The target is a Zn-dependent hydroxyacylglutathione hydrolase from Bacillaceae, possibly just one domain of it: MVKTISAKEIAQKVINHEDLFILDARNTDDFDDWKIEGRNVKVHNAPYFDLLEGIDPIKDVLPKDQEIYVVCAKGGSSEFVAEQIEEAGYPDVYSIEGGMKAGVNI

The starting binder is a nanobody (VHH) of 116 residues: EVKLVESGGGLVQPGGSLRLSCAASGSIRAFETIGWYRQTPGKQRDLVADITRRGSTNYGDSVKGRFTISRDNTKNTVYLQMNSLKPEDTAVYYCYGKLFDGRPYWGQGTQVTVSS

The predicted pose of the binder on its target:
Amino acid sequence: MVKTISAKEIAQKVINHEDLFILDARNTDDFDDWKIEGRNVKVHNAPYFDLLEGIDPIKDVLPKDQEIYVVCAKGGSSEFVAEQIEEAGYPDVYSIEGGMKAGVNI
Amino acid sequence: EVKLVESGGGLVQPGGSLRLSCAASGSIRAFETIGWYRQTPGKQRDLVADITRRGSTNYGDSVKGRFTISRDNTKNTVYLQMNSLKPEDTAVYYCYGKLFDGRPYWGQGTQVTVSS
């Protein structure tokens, strides 16, 4: 039900220097090891385990007037997090299909 | 921390029915798989039924055709409808949720007793 976007499309947006906000729902160790980066990319790490009872922990960092792209390792937990964000009233939230394992590399 | 709380257990005669509920303190859509296990004294917990995030169901052989798992995502609740109950269905029934990385969550259990 939540909107999705391909990893390839995200990679192209990064290469094209588009303004992106990415919420990375992976564990902090995985995020510290490797993350999406780019000239106009803002990335915030919020492990999905911290969001199981709602998104209050991240509401102050989520942009209200920009698209939000949620990524995880395989795609399942990012769909869950994106759904919670959408239900909290953010109209433009996407889950990145297949997560970081689908080849979102820069 | 997410909690799973069972209800609906009790005493019922053979051939009777019960409906168990498992309420989650957070969204049940957080779980890759959520469902029910049961345990009799001295034995391991056995799968009764589970349901995946995508709605695929799986049942233990001894309960197929008699038990039905369902969920209500808006109430964050998973149900087990138990029909045609037999004495061998007597057990403690546990709600079980598995997160996408395999981390398990268990309820405290509810007793179901099938006796004439």

Residues are numbered sequentially along each chain, not by an antibody scheme. All structures here are predictions, and every outcome comes from scoring their interfaces rather than from measurement.

The site on the target combines aromatic and aliphatic side chains (Tyr48, Phe49 and Phe80 in helices, Leu52 in a loop) with acidic ones (Glu53, Glu79, Glu83 and Glu87). It also takes in Gly76, Ser77, Gln84 and nearby loop residues.

At the start, the binder's CDR1 meets target Phe80 through Ser27 and Ala30, and Ala30 also makes a backbone hydrogen bond to target Tyr48. Binder Arg29 and Arg53 pair with glutamates on the helix that carries Phe80. CDR3 covers target Tyr48 and Phe49, while framework residues Val2 and Ser25 reach target Leu52 and Glu53. Each step mutates the parent sequence, meaning the best design so far, and is compared with it.

## Step 1: A30W and R53Y

A30W in CDR1 and R53Y in CDR2 are together predicted to be neutral. Trp30 keeps the alanine's contacts, extends to target Leu52 and Glu53, and hydrogen-bonds to the Leu52 backbone. Tyr53 stays against target Phe80, but trades the arginine's salt bridges with Glu79 and Glu83 for packing and a hydrogen bond at Glu83. Binder Val2, Ser25 and Ser27 lose their contacts. Gains and losses may cancel, and the parent sequence stays as it is.

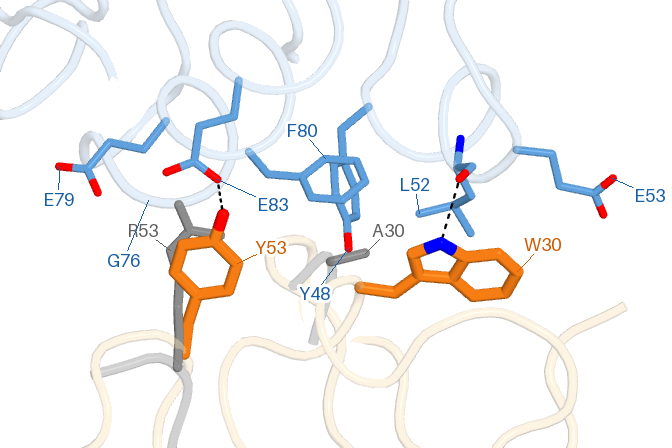
A30W and R53Y near target Tyr48, Leu52, Glu79, Phe80 and Glu83, with old side chains in gray, new ones in orange and target residues in blue. Only one of the repeated predictions is pictured each time, with dashes for its possible hydrogen bonds; the description keeps to bonds found in a majority of the models.

## Step 2: G26V

G26V, in CDR1, is superior by the score. The glycine only grazes target Leu52 and Glu53, whereas valine rests against Leu52. Covering this leucine with a nonpolar side chain plausibly outweighs the contacts that binder Val2, Ser25 and Ser27 give up. Replacing glycine may also make the loop less flexible. Val26 is carried forward in the new parent sequence.

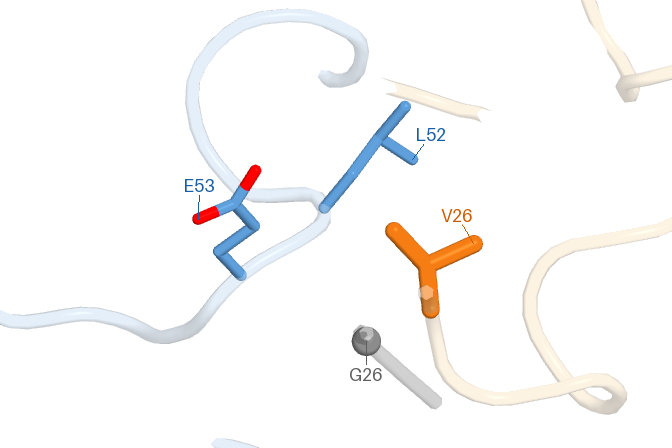
G26V beside target Leu52 and Glu53.

## Step 3: F100Y

The CDR3 mutation F100Y leaves the score essentially unchanged. Either ring lies against target Tyr48, Gly76 and Ser77. Tyrosine adds only a hydroxyl group, which finds no new partner, so the shared aromatic ring appears to do the work. Phe100 is retained.

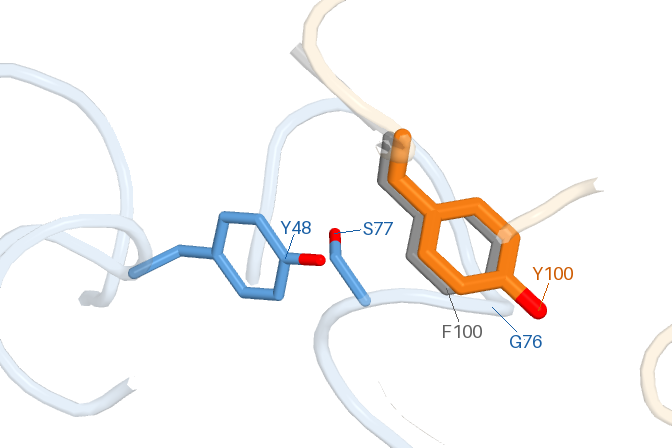
F100Y with target Tyr48, Gly76 and Ser77.

## Step 4: S27T

S27T, in CDR1, is predicted to be neutral. In the parent sequence Ser27 makes only glancing contact with target Phe80, and threonine, larger by a methyl group, settles against that ring. Meanwhile, a backbone hydrogen bond between binder Glu1 and target Glu53 disappears. This looks like an even trade, and the mutation is not kept.

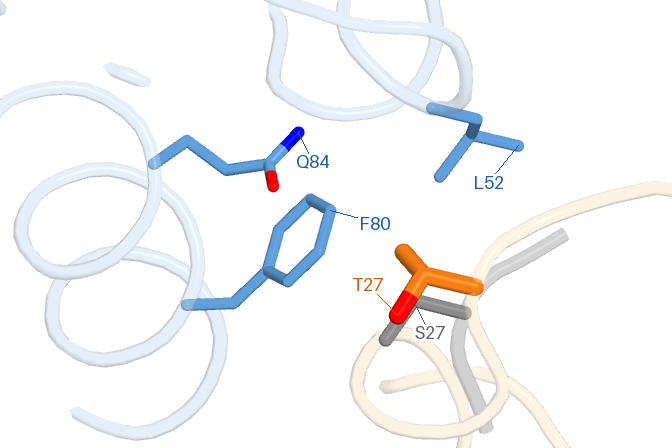
S27T near target Leu52, Phe80 and Gln84.

## Step 5: S27F

With S27F, the design again scores level with the parent sequence. Phenylalanine reaches much further than serine, touching target Glu53, Gly54, Phe80 and Gln84, and its backbone hydrogen-bonds to that of target Leu52. The bond from binder Glu1 to target Glu53 is lost here too. The contacts do not readily explain why so much added packing brings no gain. Ser27 stays.

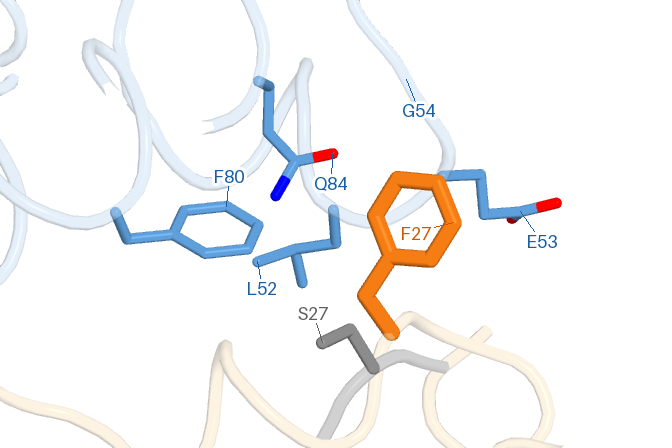
S27F among target Leu52, Glu53, Gly54, Phe80 and Gln84.

## Step 6: A30L

A30L is predicted to be strongly deleterious. Binder Ala30 sits against target Phe80, but with leucine the complex cannot be modelled reliably, so there are no new contacts to inspect. Leucine's branched shape may fit poorly here. Size alone is an unlikely explanation, because the larger tryptophan is tolerated in step 1, albeit alongside R53Y and with Gly26 still present. The mutation is discarded.

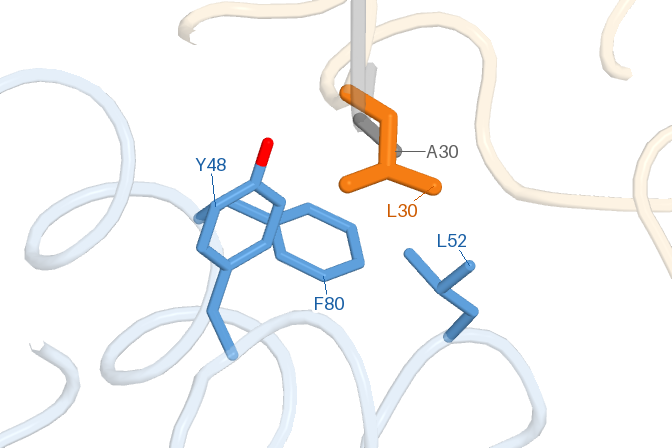
A30L with target Tyr48, Leu52 and Phe80.

## Step 7: A30V

A30V is inferior by the score, though less severely than A30L. Valine keeps the contact with target Phe80, adds Leu52 and makes a backbone hydrogen bond to Tyr48. Elsewhere, binder Val2 regains target Leu52, while binder Arg53 comes away from target Phe80. A side chain that branches so near the backbone may disturb how its neighbours sit, even as it gains contacts of its own. The parent sequence keeps Ala30.

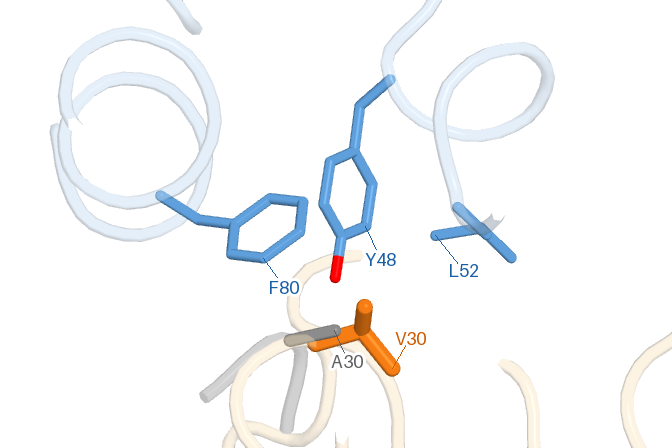
A30V beside target Tyr48, Leu52 and Phe80.

## Step 8: S27R and R54Y

Combining S27R in CDR1 with R54Y in CDR2 has a neutral predicted effect. Arg27 lies along target Phe80, which the serine only brushes, and forms a salt bridge with target Glu87. Binder Arg29 loses its own bridge to Glu87, so that glutamate simply changes partners. At binder position 54, a salt bridge with target Glu79 becomes a hydrogen bond. The interactions seem mostly redistributed, and neither mutation is carried forward.

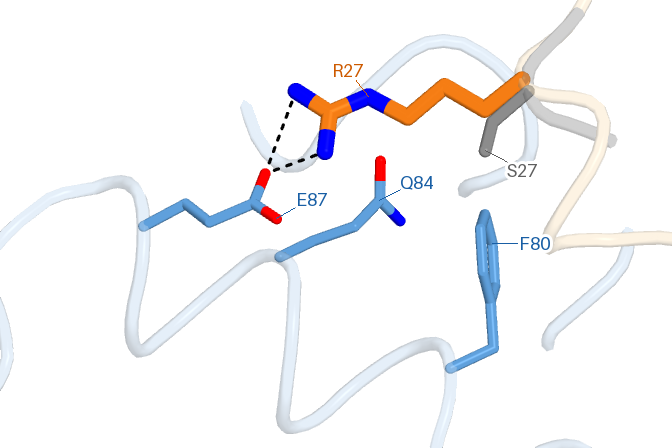
S27R near target Phe80, Gln84 and Glu87.

## Step 9: F100H and D101Y

The CDR3 pair F100H and D101Y is predicted to be deleterious. His100 touches target Tyr48, Gly76 and Ser77, just as phenylalanine does. Tyr101 lies against target Tyr48 and Phe49, where the aspartate scarcely reaches Tyr48. Binder Ser27 gains contact with target Phe80, and binder Arg103 leaves target Phe49.

Histidine is smaller and more polar than phenylalanine and may cover the same surface less well. Since the mutations arrive together, however, the loss cannot be assigned to either. Both are dropped.

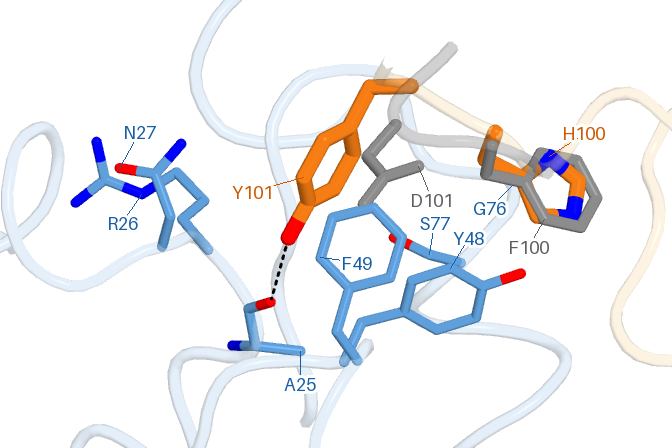
F100H and D101Y with target residues including Tyr48, Phe49, Gly76 and Ser77.

## Step 10: V26I

V26I is neither superior nor inferior by the score. Isoleucine meets target Leu52 as valine does, and binder Ser27 gains contact with target Phe80. Valine apparently supplies enough nonpolar surface already, and it remains in the parent sequence.

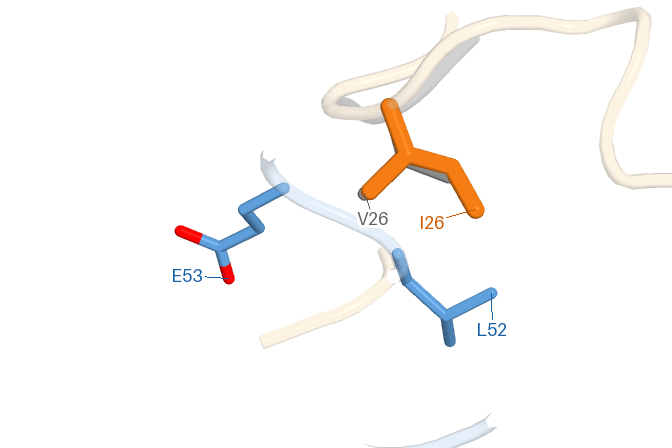
V26I beside target Leu52 and Glu53.

## Step 11: V26A and F100Y

Together, V26A and F100Y give a design that is inferior by the score. Alanine only skims target Leu52 and Glu53, although binder Val2 returns to Leu52. Tyr100 preserves the contacts with target Tyr48, Gly76 and Ser77.

Because F100Y alone is neutral in step 3, V26A is the likely cause. That fits the whole series at binder position 26: glycine and alanine seem too short to cover target Leu52, while valine and isoleucine both reach it. The parent sequence is unchanged.

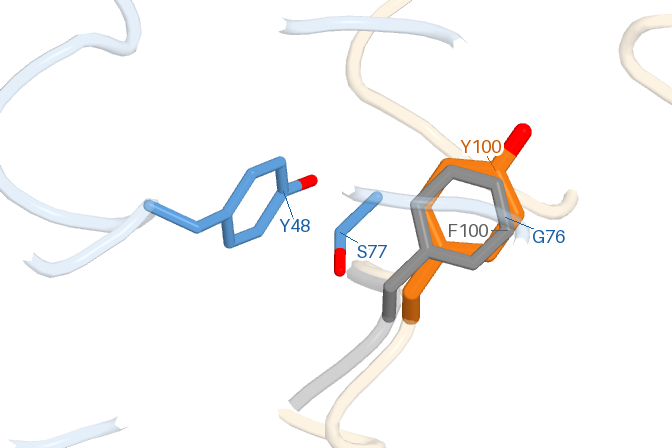
F100Y next to target Tyr48, Gly76 and Ser77.

## Step 12: F100Q and D101L

F100Q with D101L is far inferior by the score. In the parent sequence, Phe100 lies against target Tyr48, Gly76 and Ser77, and Asp101 has little contact. The double mutant yields no dependable model of the complex. Swapping a flat nonpolar ring for a flexible amide could remove an anchor, but a contribution from Leu101 cannot be excluded. Neither mutation is kept.

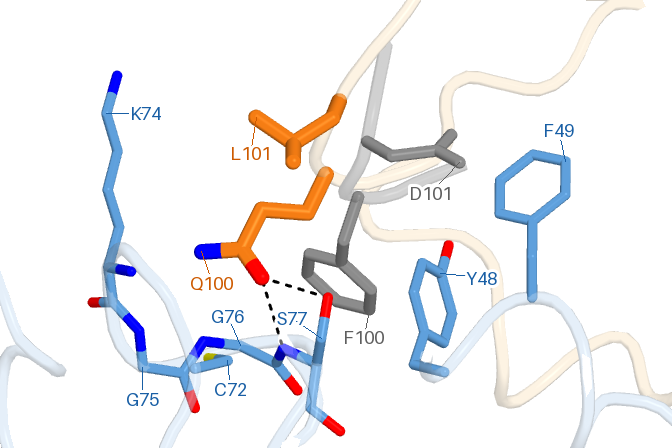
F100Q and D101L near target Tyr48, Phe49, Cys72, Lys74, Gly76 and Ser77.

## Step 13: F100R

On its own, F100R is predicted to be strongly deleterious. The binder can no longer be placed on the target with any certainty, and this time a single position is responsible. Although the site is rich in glutamates, the patch formed by target Tyr48, Gly76 and Ser77 is uncharged. It probably suits a ring much better than a long, charged side chain that is costly to remove from water. Phe100 stays.

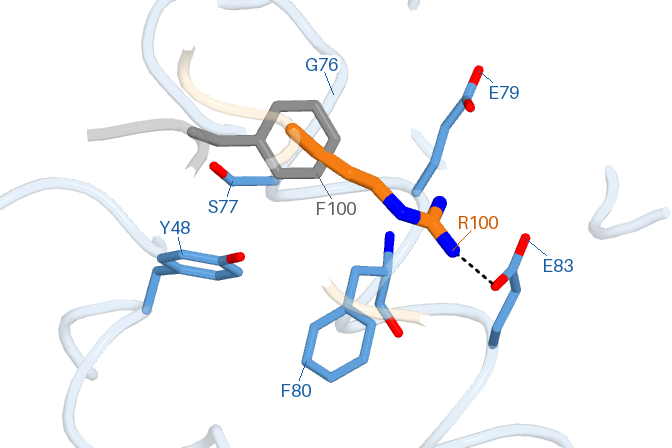
F100R with target Tyr48, Gly76, Ser77, Glu79, Phe80 and Glu83.

## Step 14: R103F

The prediction for R103F, in CDR3, is neutral. Arginine leans on target Phe49, whereas phenylalanine finds no lasting contact with the target. Losing that interaction at no clear cost suggests that it is peripheral. The mutation is not adopted.

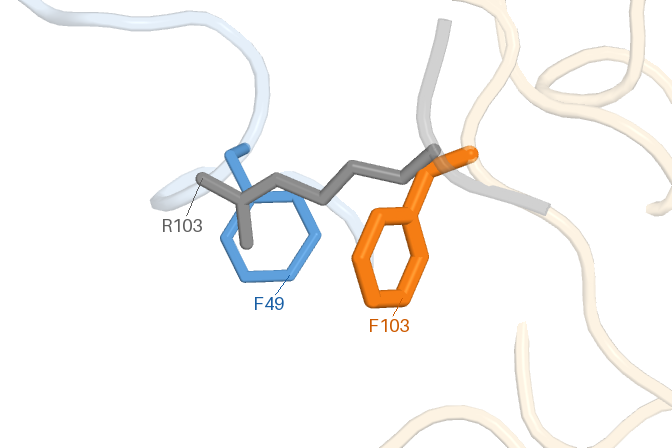
R103F and target Phe49.

## Step 15: R29K and R53Q

R29K and R53Q together score about the same as the parent sequence. Lys29 keeps a salt bridge with target Glu83 but gives up Glu87 and Phe80. Gln53 loses the arginine's bridges to target Glu79 and Glu83 and its packing against Glu79 and Phe80, and instead hydrogen-bonds to the backbone of target Gly76. Surface salt bridges often contribute little net energy because water competes for the charges, which may explain this tolerance. Both arginines remain.

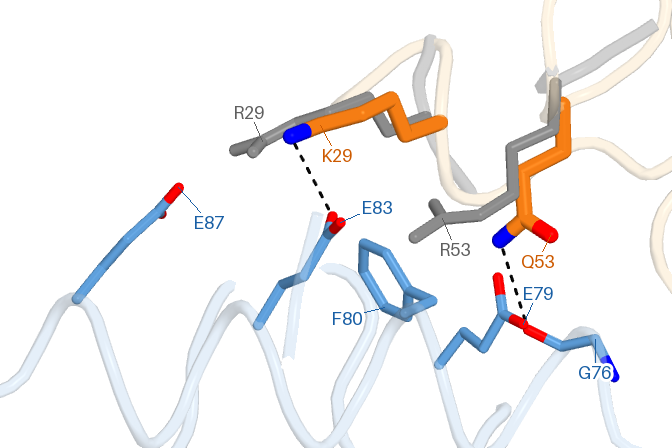
R29K and R53Q among target Gly76, Glu79, Phe80, Glu83 and Glu87.

## Step 16: S27L and D101F

S27L in CDR1 with D101F in CDR3 is predicted to be strongly beneficial. Where serine hardly meets target Phe80, Leu27 nestles against Leu52, Glu53, Phe80 and Gln84, with a hydrogen bond between its backbone and that of Leu52. Where aspartate only grazes target Tyr48, Phe101 contacts Tyr48, Phe49, Cys72, Ala73, Lys74 and Ser77. Binder Phe100 also gains backbone hydrogen bonds to target Tyr48 and Lys74. Binder Glu1 loses its bond to target Glu53, and binder Arg103 leaves target Phe49.

The gain plausibly comes from replacing poorly engaged polar residues with nonpolar ones that fit the surface. Neither mutation is tested alone, so the credit belongs to the pair. Both are carried forward.

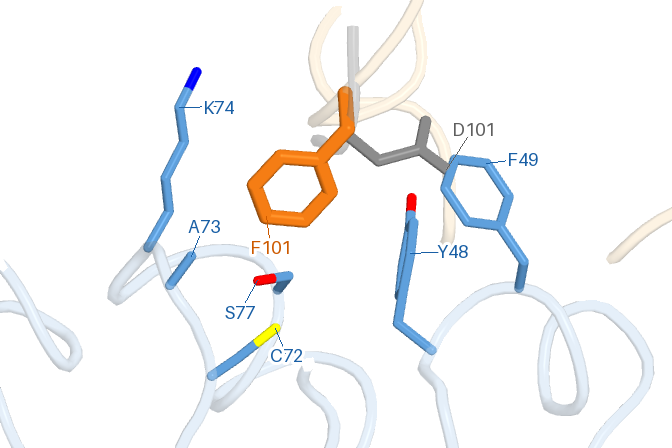
D101F with target Tyr48, Phe49, Cys72, Ala73, Lys74 and Ser77.

## The resulting design and what the target favors

The best design overall carries G26V, S27L and D101F: EVKLVESGGGLVQPGGSLRLSCAASVLIRAFETIGWYRQTPGKQRDLVADITRRGSTNYGDSVKGRFTISRDNTKNTVYLQMNSLKPEDTAVYYCYGKLFFGRPYWGQGTQVTVSS

It is far superior to the starting nanobody by the score, and its interface is predicted with moderate confidence.

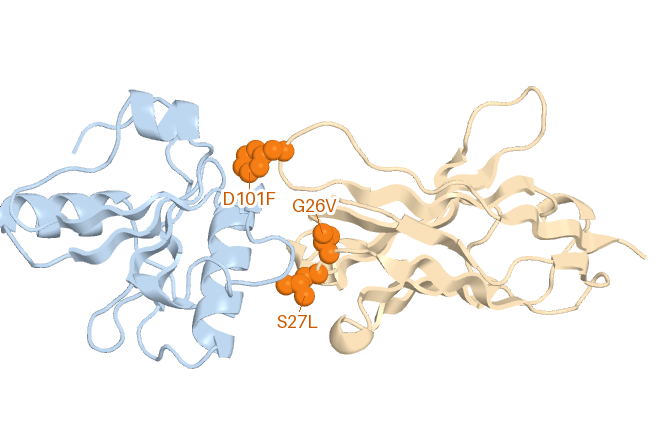
The whole final complex, with the target in pale blue, the binder in pale orange and the side chains changed by G26V, S27L and D101F as orange spheres.

The predictions favor a binder that covers the target's nonpolar surface from both CDR1 and CDR3. In CDR3, position 100 does best with phenylalanine or tyrosine against target Tyr48, Gly76 and Ser77, flanked by binder Leu99 and Phe101 on target Tyr48 and Phe49. In CDR1, position 26 calls for valine or isoleucine to reach target Leu52, and alanine at 30 is sufficient beside target Phe80. Leucine at 27 and phenylalanine at 101 are favored as a pair, while threonine or phenylalanine at 27 alone brings no gain.

Binder Arg29, Arg53 and Arg54 complement the target's glutamates, but the predictions tolerate the replacements tried at these positions, as they do at 103. They disfavor arginine at 100, leucine or valine at 30, and glycine or alanine at 26. Histidine and glutamine at 100 are also suspect, although each is seen only alongside a mutation at 101.